# Reading a nanobody's grip on a FlgD Ig-like domain, edit by edit

What does the binder have to cover? It faces a patch of beta strand where two neighbouring phenylalanines offer a greasy, aromatic surface. Around them lie polar strand residues and loops that carry charges of both signs. A good partner has to satisfy the greasy centre and the charged rim together.

The target is the FlgD Ig-like domain-containing protein from a Calditrichota bacterium, and the binder is a nanobody, a single antibody domain that reaches its target mainly through three loops, CDR1, CDR2 and CDR3. Everything here is computed, not measured: a structure prediction model's view of the interface, rather than a laboratory assay, settles each outcome.

The target chain reads: MFRREKTHKLLQETQSLEMPGEFNLAQNSPNPFSGQTAICFSVPQPGNIKIMVYNHREELQCTLHDGYLEPGSYRLIWNGSGSESRPLKPGSYHYCLQAEGFFVTRKLTITQVSK

The starting nanobody reads: QVQLQESGGGLVQAGGSLRLSCAASGTDDDINPMGWYRQAPGKQREWVAGIMIYGTTAYADFVKGRFTISRDNAKNTVFLQMNSLKPEDTAVYYCNRLDEPGPWSKDPWGKGTQVTVSS

Backbone model:
Amino acid sequence: MFRREKTHKLLQETQSLEMPGEFNLAQNSPNPFSGQTAICFSVPQPGNIKIMVYNHREELQCTLHDGYLEPGSYRLIWNGSGSESRPLKPGSYHYCLQAEGFFVTRKLTITQVSK
Amino acid sequence: QVQLQESGGGLVQAGGSLRLSCAASGTDDDINPMGWYRQAPGKQREWVAGIMIYGTTAYADFVKGRFTISRDNAKNTVFLQMNSLKPEDTAVYYCNRLDEPGPWSKDPWGKGTQVTVSS
């Protein structure tokens, strides 16, 4: 029951000769979005990884991932829910990847659900 | 366009300190997440430290608490306090934006400031 509204998931890529050599945070897709979006990122070495979402005033809205990850490429599906499992309001947001020695931010836009 | 001017580099003995500055001009109110990068001859530019507008910071592993990034938003200036310097810190240091498109920012790179640490 603790995760009934938590919809993000991580996809472990299959082992391949193209293991990532650097951290990367991709632009979410779709963007803008109103239902779901995918946030893809890469981890070149094992360590603790945080994926966080901030509003336009850089106030933390939710933490999508905070934990140890092996090297690889990852895909996180997010429905726009905040830390209280409630939908974030339409608007502009920042999402970031934070790891030991690495930090990058990108913008995303949540749009109003239309009929 | 934004102009970036790095300063504060110099020659220092190992164990010494330097304070780098990065002034952004050409925009009045554009305060952005900013980072420091460095490049040694024949090597790729690498990220050193980053700071968001409201003070969230992150550091590369090799910093190991020796460097502190800070900012003065009223002056649109970012600083890097570098302590316990090592010869491997020798590089040209640059500042640039951390936000979209990250290191692919449309803003040009400045000339950088040379840091040379002698043993």
């Amino acid at each position: 029951m603790f995760r009934r509204e938590k919809t993000h998931k991580l996809l472990q890529e299959t082992q391949s000769l193209e293991m990532p050599g650097e951290f990367n945070l991709a632009q979410n897709s779709p963007n803008p979005f109103s239902g779901q979006t995918a946030i893809c990122f890469s981890v070149p070495q094992p360590g603790n990884i945080k994926i966080m979402v901030y509003n336009h005033r850089e106030e933390l809205q939710c933490t999508l991932h905070d934990g140890y990850l092996e090297p690889g490429s990852y895909r996180l599906i997010w429905n726009g829910s905040g830390s209280e499992s409630r939908p974030l309001k339409p608007g502009s947001y920042h999402y970031c990847l934070q790891a030991e020695g690495f930090f990058v931010t990108r913008k995303l836009t949540i749009t109003q659900v239309s009929k | 366009q934004v102009q970036l001017q790095e300063s504060g580099g110099g020659l220092v003995q190992a164990g010494g300190s330097l304070r780098l500055s990065c002034a952004a001009s050409g925009t009045d109110d554009d305060i952005n997440p900013m980072g420091w990068y460095r490049q040694a001859p024949g090597k790729q530019r690498e990220w050193v430290a980053g700071i968001m507008i409201y003070g969230t910071t992150a550091y590369a592993d090799f910093v190991k608490g020796r460097f502190t990034i800070s900012r003065d938003n009223a002056k649109n200036t970012v600083f890097l306090q570098m302590n316990s310097l090592k010869p491997e810190d020798t590089a040209v240091y640059y500042c640039n934006r951390l936000d979209e498109p990250g290191p692919w920012s449309k803003d040009p790179w400045g000339k950088g400031t040379q840091v040379t640490v002698s043993s």

Numbering runs straight along each chain, so it does not follow the usual antibody schemes. The greasy centre of the target is Phe102 and Phe103, continuing along the strand into Val104, Thr105 and Arg106. Arg57 and Glu58 sit in one nearby loop, and Glu100 and Gly101 in another. In the starting design, binder Trp47, from the framework, lies against Gly101 and both phenylalanines. CDR2 works around Glu58 and Phe103, and CDR3 sets Leu98 on Phe103.

## D99P

Is the D99P variant likely to gain or lose affinity for the target? It is predicted to lose affinity, so the starting design remains the current lead.

Binder Asp99 sits in CDR3, where it makes only light contact with target Thr105 and Lys107. With proline there, the model no longer settles on a placement for the residue. Proline stiffens a backbone, so the loop may be unable to keep its earlier shape; that is an inference.

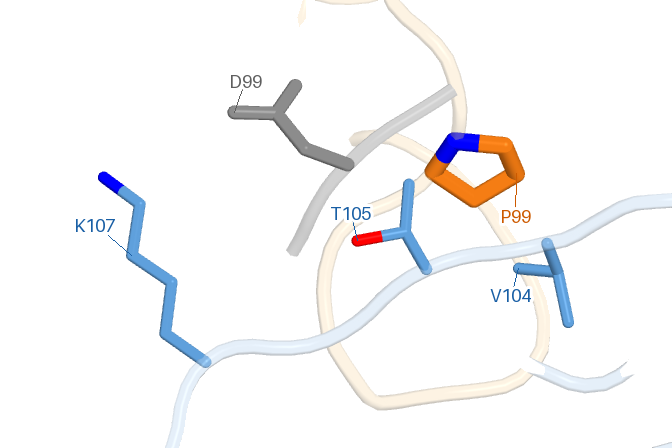
Close-up of D99P, the variant laid onto the earlier design's pose, with the old side chain gray, the new one orange and target Val104, Thr105 and Lys107 blue. In every panel, a dashed line is a polar contact in that particular model; the discussion ignores those that don't recur across predictions.

## D99S

What happens to binding in the D99S variant? It is expected to stay about where it was, and the current lead is kept.

Ser99 grazes target Val104 and Thr105, much as the aspartate grazed Thr105 and Lys107. Elsewhere, binder Trp47 gains a backbone-to-backbone hydrogen bond with Gly101, and Thr56 comes to rest on Glu58, while Met52 trades Phe103 for His94. A small polar side chain seems enough at this lightly used spot, and the aspartate's negative charge does not look essential.

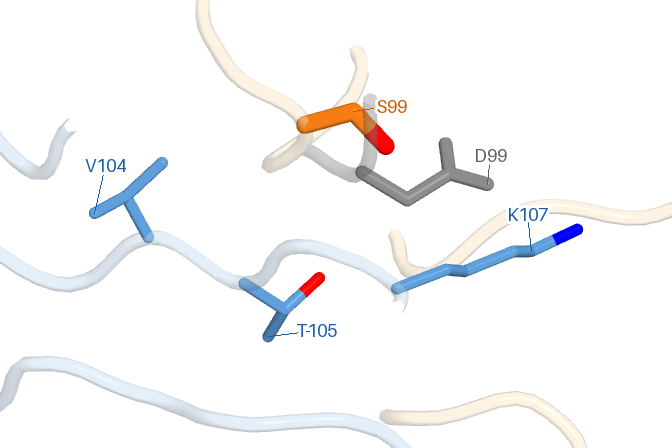
Close-up of D99S, with target Val104, Thr105 and Lys107 drawn.

## Y54H

Is it true, as my colleague thinks, that the Y54H variant binds the target more poorly than the current lead? I would value your opinion. On the prediction, no: binding is comparable, and the lead does not change.

Binder Tyr54, in CDR2, lies against target Arg57 and Glu58 and also hydrogen-bonds to Glu58 through its backbone. His54 keeps that backbone bond and the contact with Glu58, adds a side-chain hydrogen bond to the same residue, and gives up Arg57. The new polar contact may roughly pay for the lost packing.

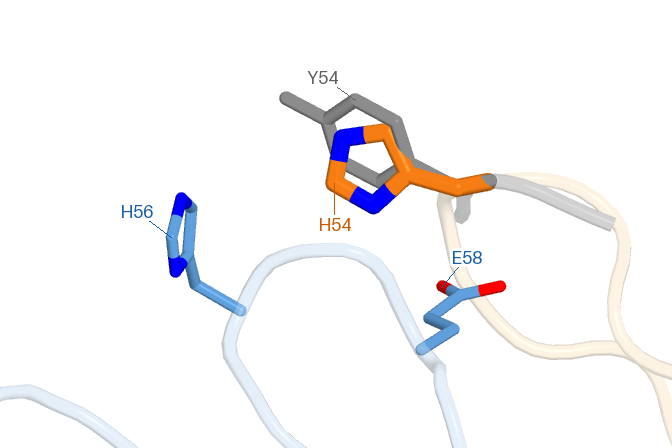
Close-up of Y54H, the old binder laid onto the new pose, with target His56 and Glu58 drawn.

## L98W

Would L98W be likely to gain or lose affinity? A loss is predicted, and the current lead stands.

Leu98 is the CDR3 residue that rests on target Phe103. Tryptophan is also greasy, yet the model finds no settled position for it. Its much larger ring system may simply not fit the space that leucine fills.

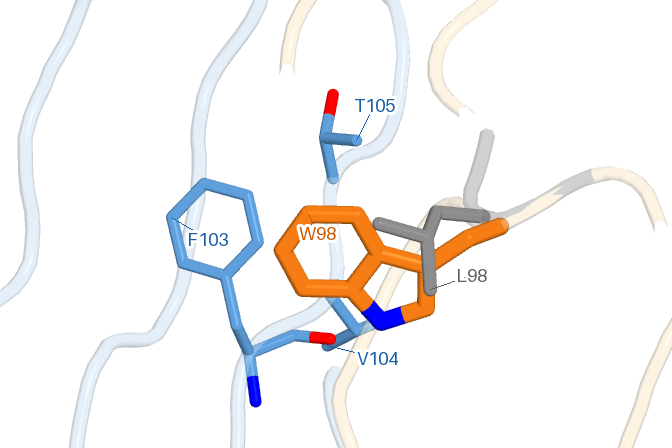
Close-up of L98W, the variant laid onto the earlier design's pose, with target Phe103, Val104 and Thr105 drawn.

## L98S + E100R

What happens to binding when L98S and E100R are made together? It likely goes down, so neither edit is carried forward.

The first edit swaps the greasy leucine on Phe103 for a small polar serine. The second reverses the charge of binder Glu100, a CDR3 residue that lightly touches target Gln27, Thr105 and Arg106. Neither new residue is placed with confidence. Serine offers Phe103 little greasy surface, and an arginine near Arg106 sets like charges close together. Either could hurt, and this step cannot separate them.

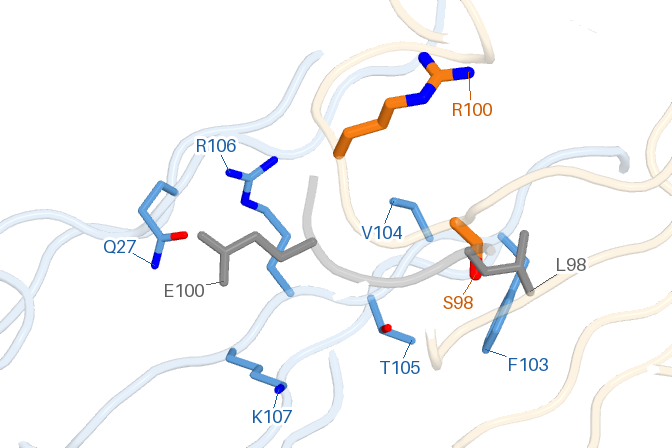
Close-up of L98S + E100R, with target Phe103, Thr105 and Arg106 among the residues drawn.

## L98F

My colleague thinks the L98F variant binds more poorly than the current lead. Is that true? Yes, the prediction sides with your colleague, and the lead is unchanged.

Phenylalanine might be expected to suit an aromatic neighbour such as target Phe103, but the model cannot place it reliably. It is bulkier than leucine, so size again looks like the likelier obstacle, since greasiness is not what was lost.

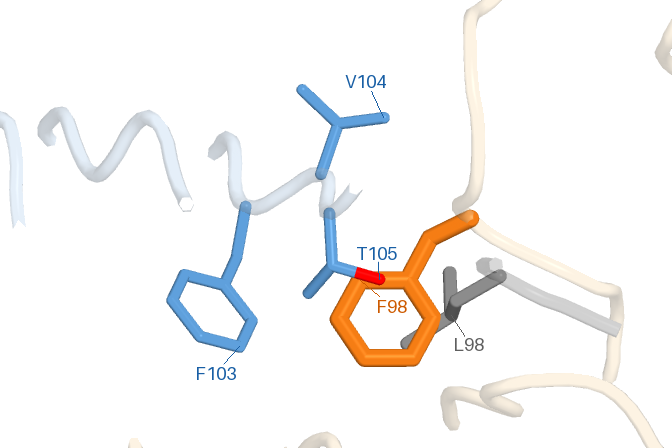
Close-up of L98F, with target Phe103, Val104 and Thr105 drawn.

## D99Y

Is D99Y likely to gain affinity or lose it? It is predicted to lose affinity, and the current lead remains.

The aspartate's light touch on target Thr105 and Lys107 gives way to a tyrosine with no dependable position. Serine was tolerated here, so the trouble may lie in the bulk of the ring more than in the missing charge.

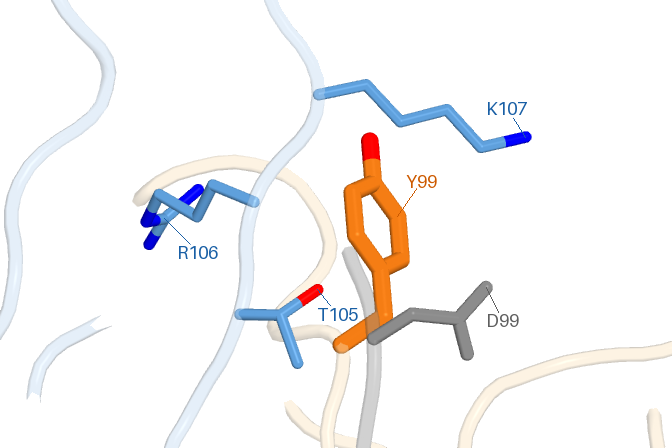
Close-up of D99Y, with target Thr105, Arg106 and Lys107 drawn.

## Y54D + T56V

What happens to binding with Y54D and T56V together? It likely goes down, and the current lead is kept.

Both edits fall in CDR2. Tyr54 had its place on target Arg57 and Glu58, whereas Thr56 had no steady contact. In the variant neither position is modelled with confidence. Aspartate brings a negative charge towards the negative Glu58, which is a plausible cause of weakening, though the valine may share the blame.

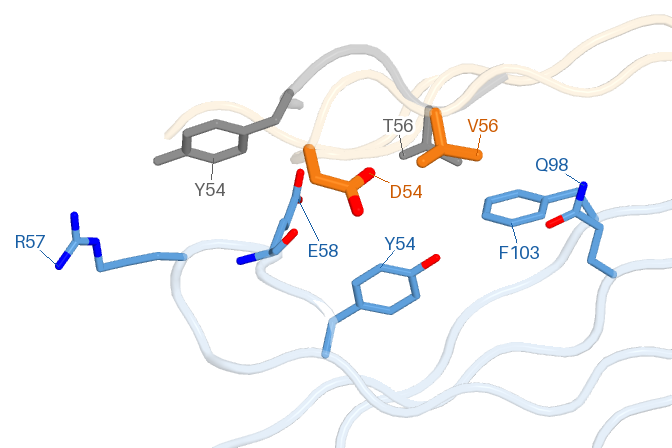
Close-up of Y54D + T56V, the variant laid onto the earlier design's pose, with target Arg57 and Glu58 among the residues drawn.

## D99F + G102F

Is my colleague right that D99F + G102F binds the target less well than the current lead? By the prediction, yes, and the lead holds its place.

Both edits put phenylalanine into CDR3, one at the lightly touching Asp99 and the other at Gly102, which had no steady contact with the target. Neither ring finds a trusted position. Two bulky groups in one loop may disturb its shape, but the step does not show which matters more.

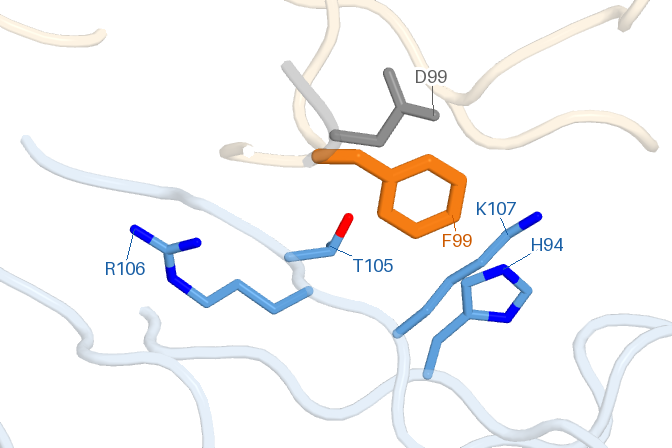
Close-up of D99F, with target His94, Thr105, Arg106 and Lys107 drawn.

## I53P

Does I53P look likely to gain or lose affinity? It is predicted to gain, and the variant becomes the current lead.

Ile53, in CDR2, held target Glu58 by a backbone hydrogen bond. Proline has no backbone hydrogen to give, and Pro53 only brushes Glu58. Binder Met52 also leaves Phe103, and Tyr54 leaves Arg57. In return, Trp47 forms a backbone-to-backbone bond with Gly101, Glu100 forms one with Thr105, and Thr56 settles on Glu58. A stiffer CDR2 may favour this arrangement, so the benefit seems to come from the neighbours and not from the proline's own contact.

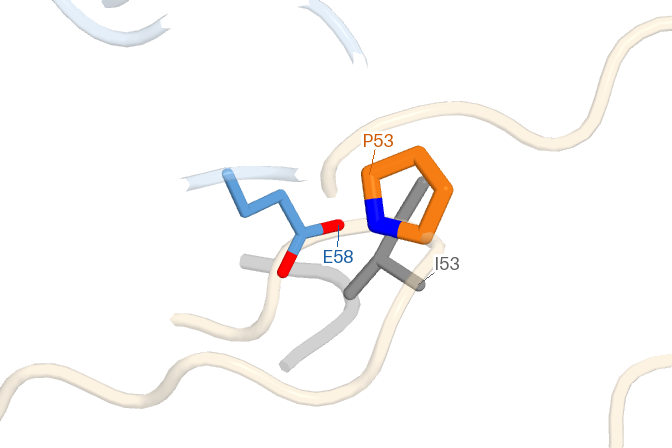
Close-up of I53P, with target Glu58 drawn.

## M52L

What happens to binding in the M52L variant? It likely stays put, so the lead keeps its methionine.

Binder Met52 lies against target Glu58, and Leu52 does the same. The one other change is that framework Phe62 now reaches target Glu100. Both side chains are greasy and of similar size, which fits the even result.

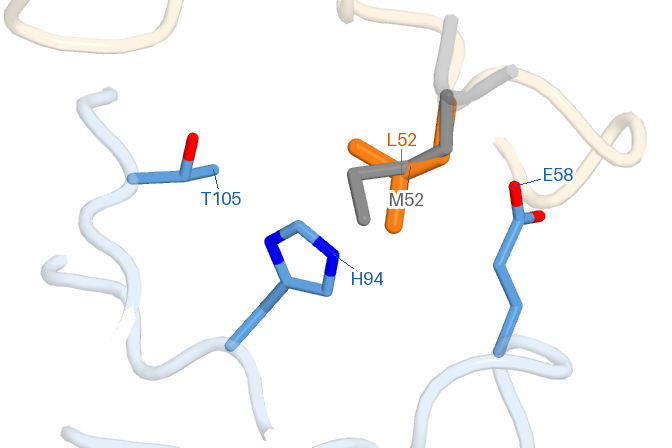
Close-up of M52L, with target Glu58, His94 and Thr105 drawn.

## A58F

A colleague believes the A58F variant binds more poorly than the current lead. Is that so? The prediction says no: it binds far more strongly, and A58F joins the lead.

Ala58, at the far end of CDR2, already sat against target Phe103, but with only a small methyl group. Phe58 still covers Phe103 and extends to target Tyr54 as well. A broad aromatic side chain probably suits this aromatic pair by burying more greasy surface.

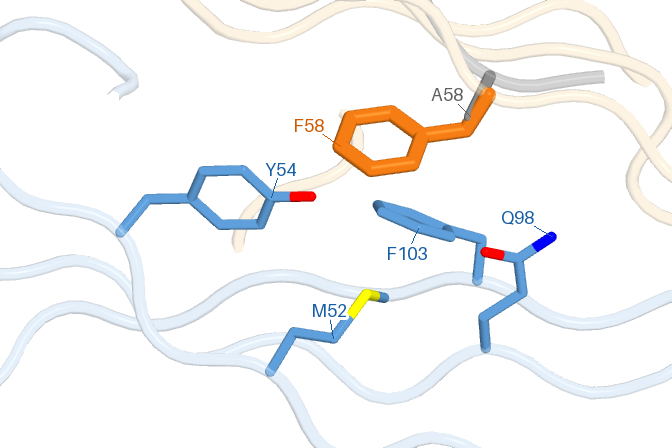
Close-up of A58F, with target Met52, Tyr54, Gln98 and Phe103 drawn.

## Y54L + D99N

Are Y54L and D99N together likely to raise or lower affinity? They are predicted to raise it, and both edits pass into the current lead.

Leu54 keeps the backbone hydrogen bond to target Glu58 and packs on both Glu58 and Arg57, where the lead's tyrosine had been touching only Glu58. Asn99 grazes Thr105 just as the aspartate did. The visible change is at position 54, which hints that leucine matters more, but the two were never tried apart.

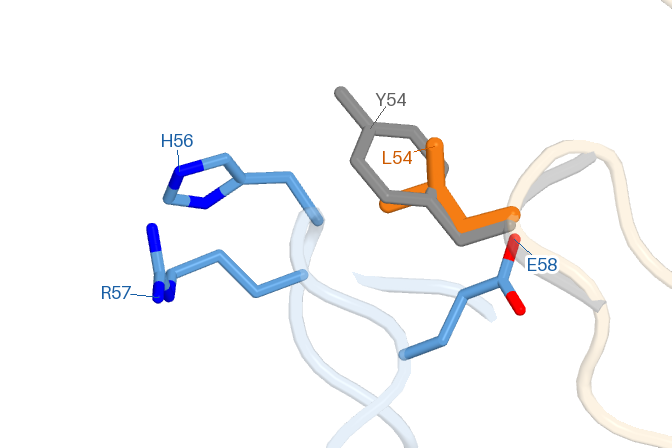
Close-up of Y54L, with target His56, Arg57 and Glu58 drawn.

## P53F + E100D

What happens to binding with P53F and E100D together? It likely goes down, and the current lead stays.

Phe53 regains a backbone hydrogen bond to target Glu58, which proline could not make. Asp100 keeps its backbone bond to Thr105 but loses the packing that Glu100 had on Val104 and Arg106. Aspartate has the same charge on a shorter side chain, so reduced reach may contribute. The share due to each edit is unknown.

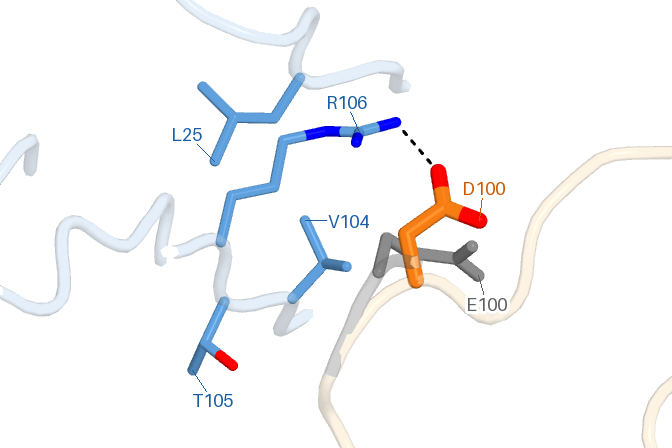
Close-up of E100D, with target Leu25, Val104, Thr105 and Arg106 drawn.

## P33Y + Y59H

Does P33Y + Y59H bind the target more poorly than the current lead, as my colleague suspects? Yes, and by a wide margin on the prediction; the lead is untouched.

Pro33, in CDR1, merely brushes target Thr105. Tyr33 packs on Thr105 and His94 and hydrogen-bonds to His94, while His59 retains the backbone bond to Gln98 that Tyr59 made. Binder Met52 moves from His94 to target Tyr54. On paper the contacts look richer, so they do not explain the large drop, nor do they say which edit causes it.

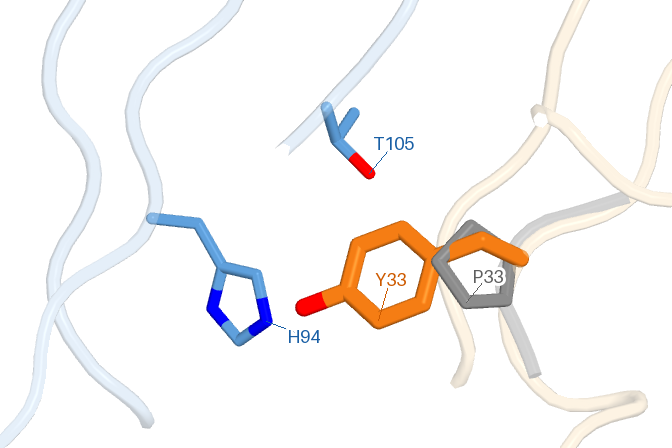
Close-up of P33Y, with target His94 and Thr105 drawn.

## L98G

Would L98G be likely to gain or lose affinity? A large loss is predicted, and the current lead is retained.

Gly98 preserves the backbone-to-backbone hydrogen bond with target Thr105. What disappears is the side chain that covered Phe103. The backbone bond is evidently not enough in the model, and the lost greasy contact is the likely reason.

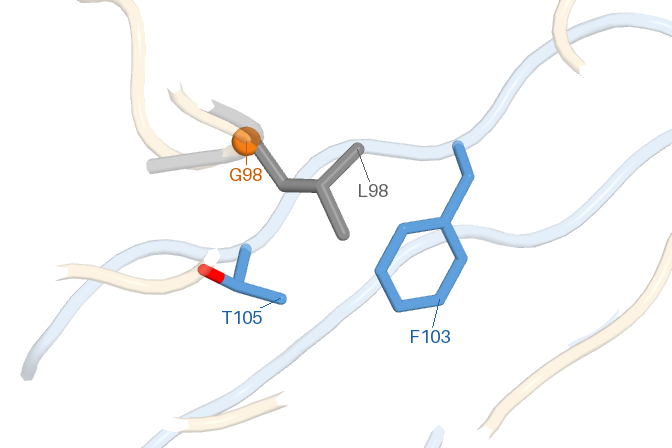
Close-up of L98G, with target Phe103 and Thr105 drawn.

## L54S

What happens to binding in the L54S variant? It likely goes down, and steeply, so leucine stays in the lead.

Ser54 keeps the backbone bond to target Glu58 and adds a side-chain one, but no longer reaches Arg57. Nearby, binder Gly55 and Thr56 lose their hydrogen bonds to Glu58. Serine is probably too small to hold this edge of CDR2 in place.

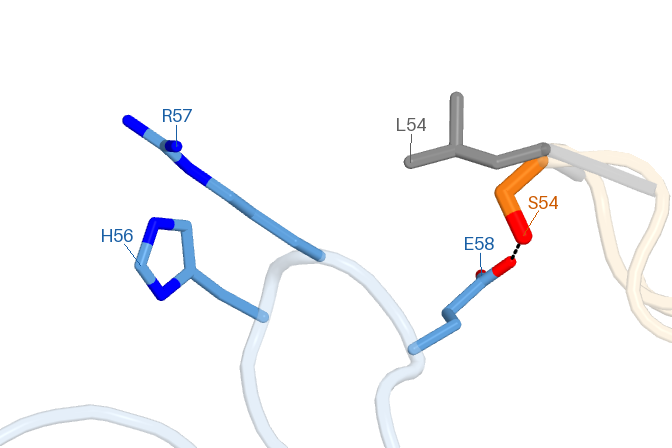
Close-up of L54S, with target His56, Arg57 and Glu58 drawn.

## The best design overall

Which design comes out ahead? It is the lead that carries I53P, A58F, Y54L and D99N, predicted to bind far better than the starting nanobody.

Its full chain reads: QVQLQESGGGLVQAGGSLRLSCAASGTDDDINPMGWYRQAPGKQREWVAGIMPLGTTFYADFVKGRFTISRDNAKNTVFLQMNSLKPEDTAVYYCNRLNEPGPWSKDPWGKGTQVTVSS

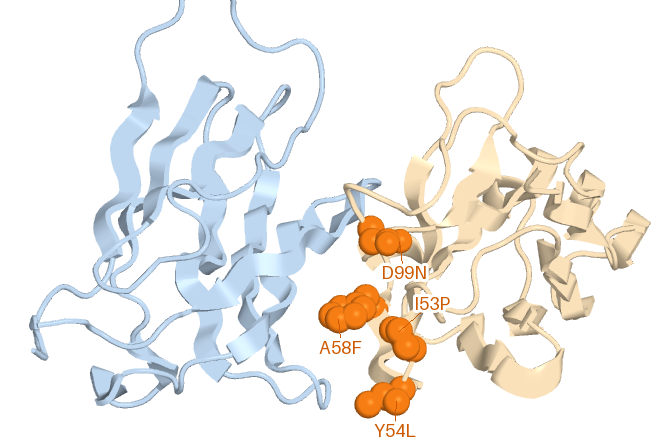
The whole final complex, with the target pale blue, the binder pale orange and the side chains that differ from the start shown as orange spheres.

## What this target wants from a binder

Which positions carry the interface, and what should fill them? The predictions favor a greasy core over target Phe103. Binder position 58 wants a large aromatic: phenylalanine far outdoes alanine. Position 98 wants leucine itself. Tryptophan, phenylalanine and glycine each fall short alone, and serine does so alongside E100R, so both excess bulk and missing bulk look harmful.

Around target Glu58, CDR2 does best with proline at 53, ahead of isoleucine; phenylalanine there was tried only with E100D, in a weaker pair. At 54, leucine is favored, though it arrived with D99N. Histidine matched tyrosine in the early design, serine is much worse than leucine, and aspartate fared poorly alongside T56V. Position 52 accepts methionine or leucine.

In CDR3, position 99 is best kept small and polar: serine matches aspartate, and asparagine belongs to a winning pair. Proline and tyrosine weaken binding there, and phenylalanine does so together with G102F. Glutamate at 100 is worth keeping, although its replacements were only tested in company. Changing 33 and 59 together is best avoided, for reasons the contacts leave open. Trp47 lines the same greasy patch throughout but was never varied, so its importance is presumed, not tested.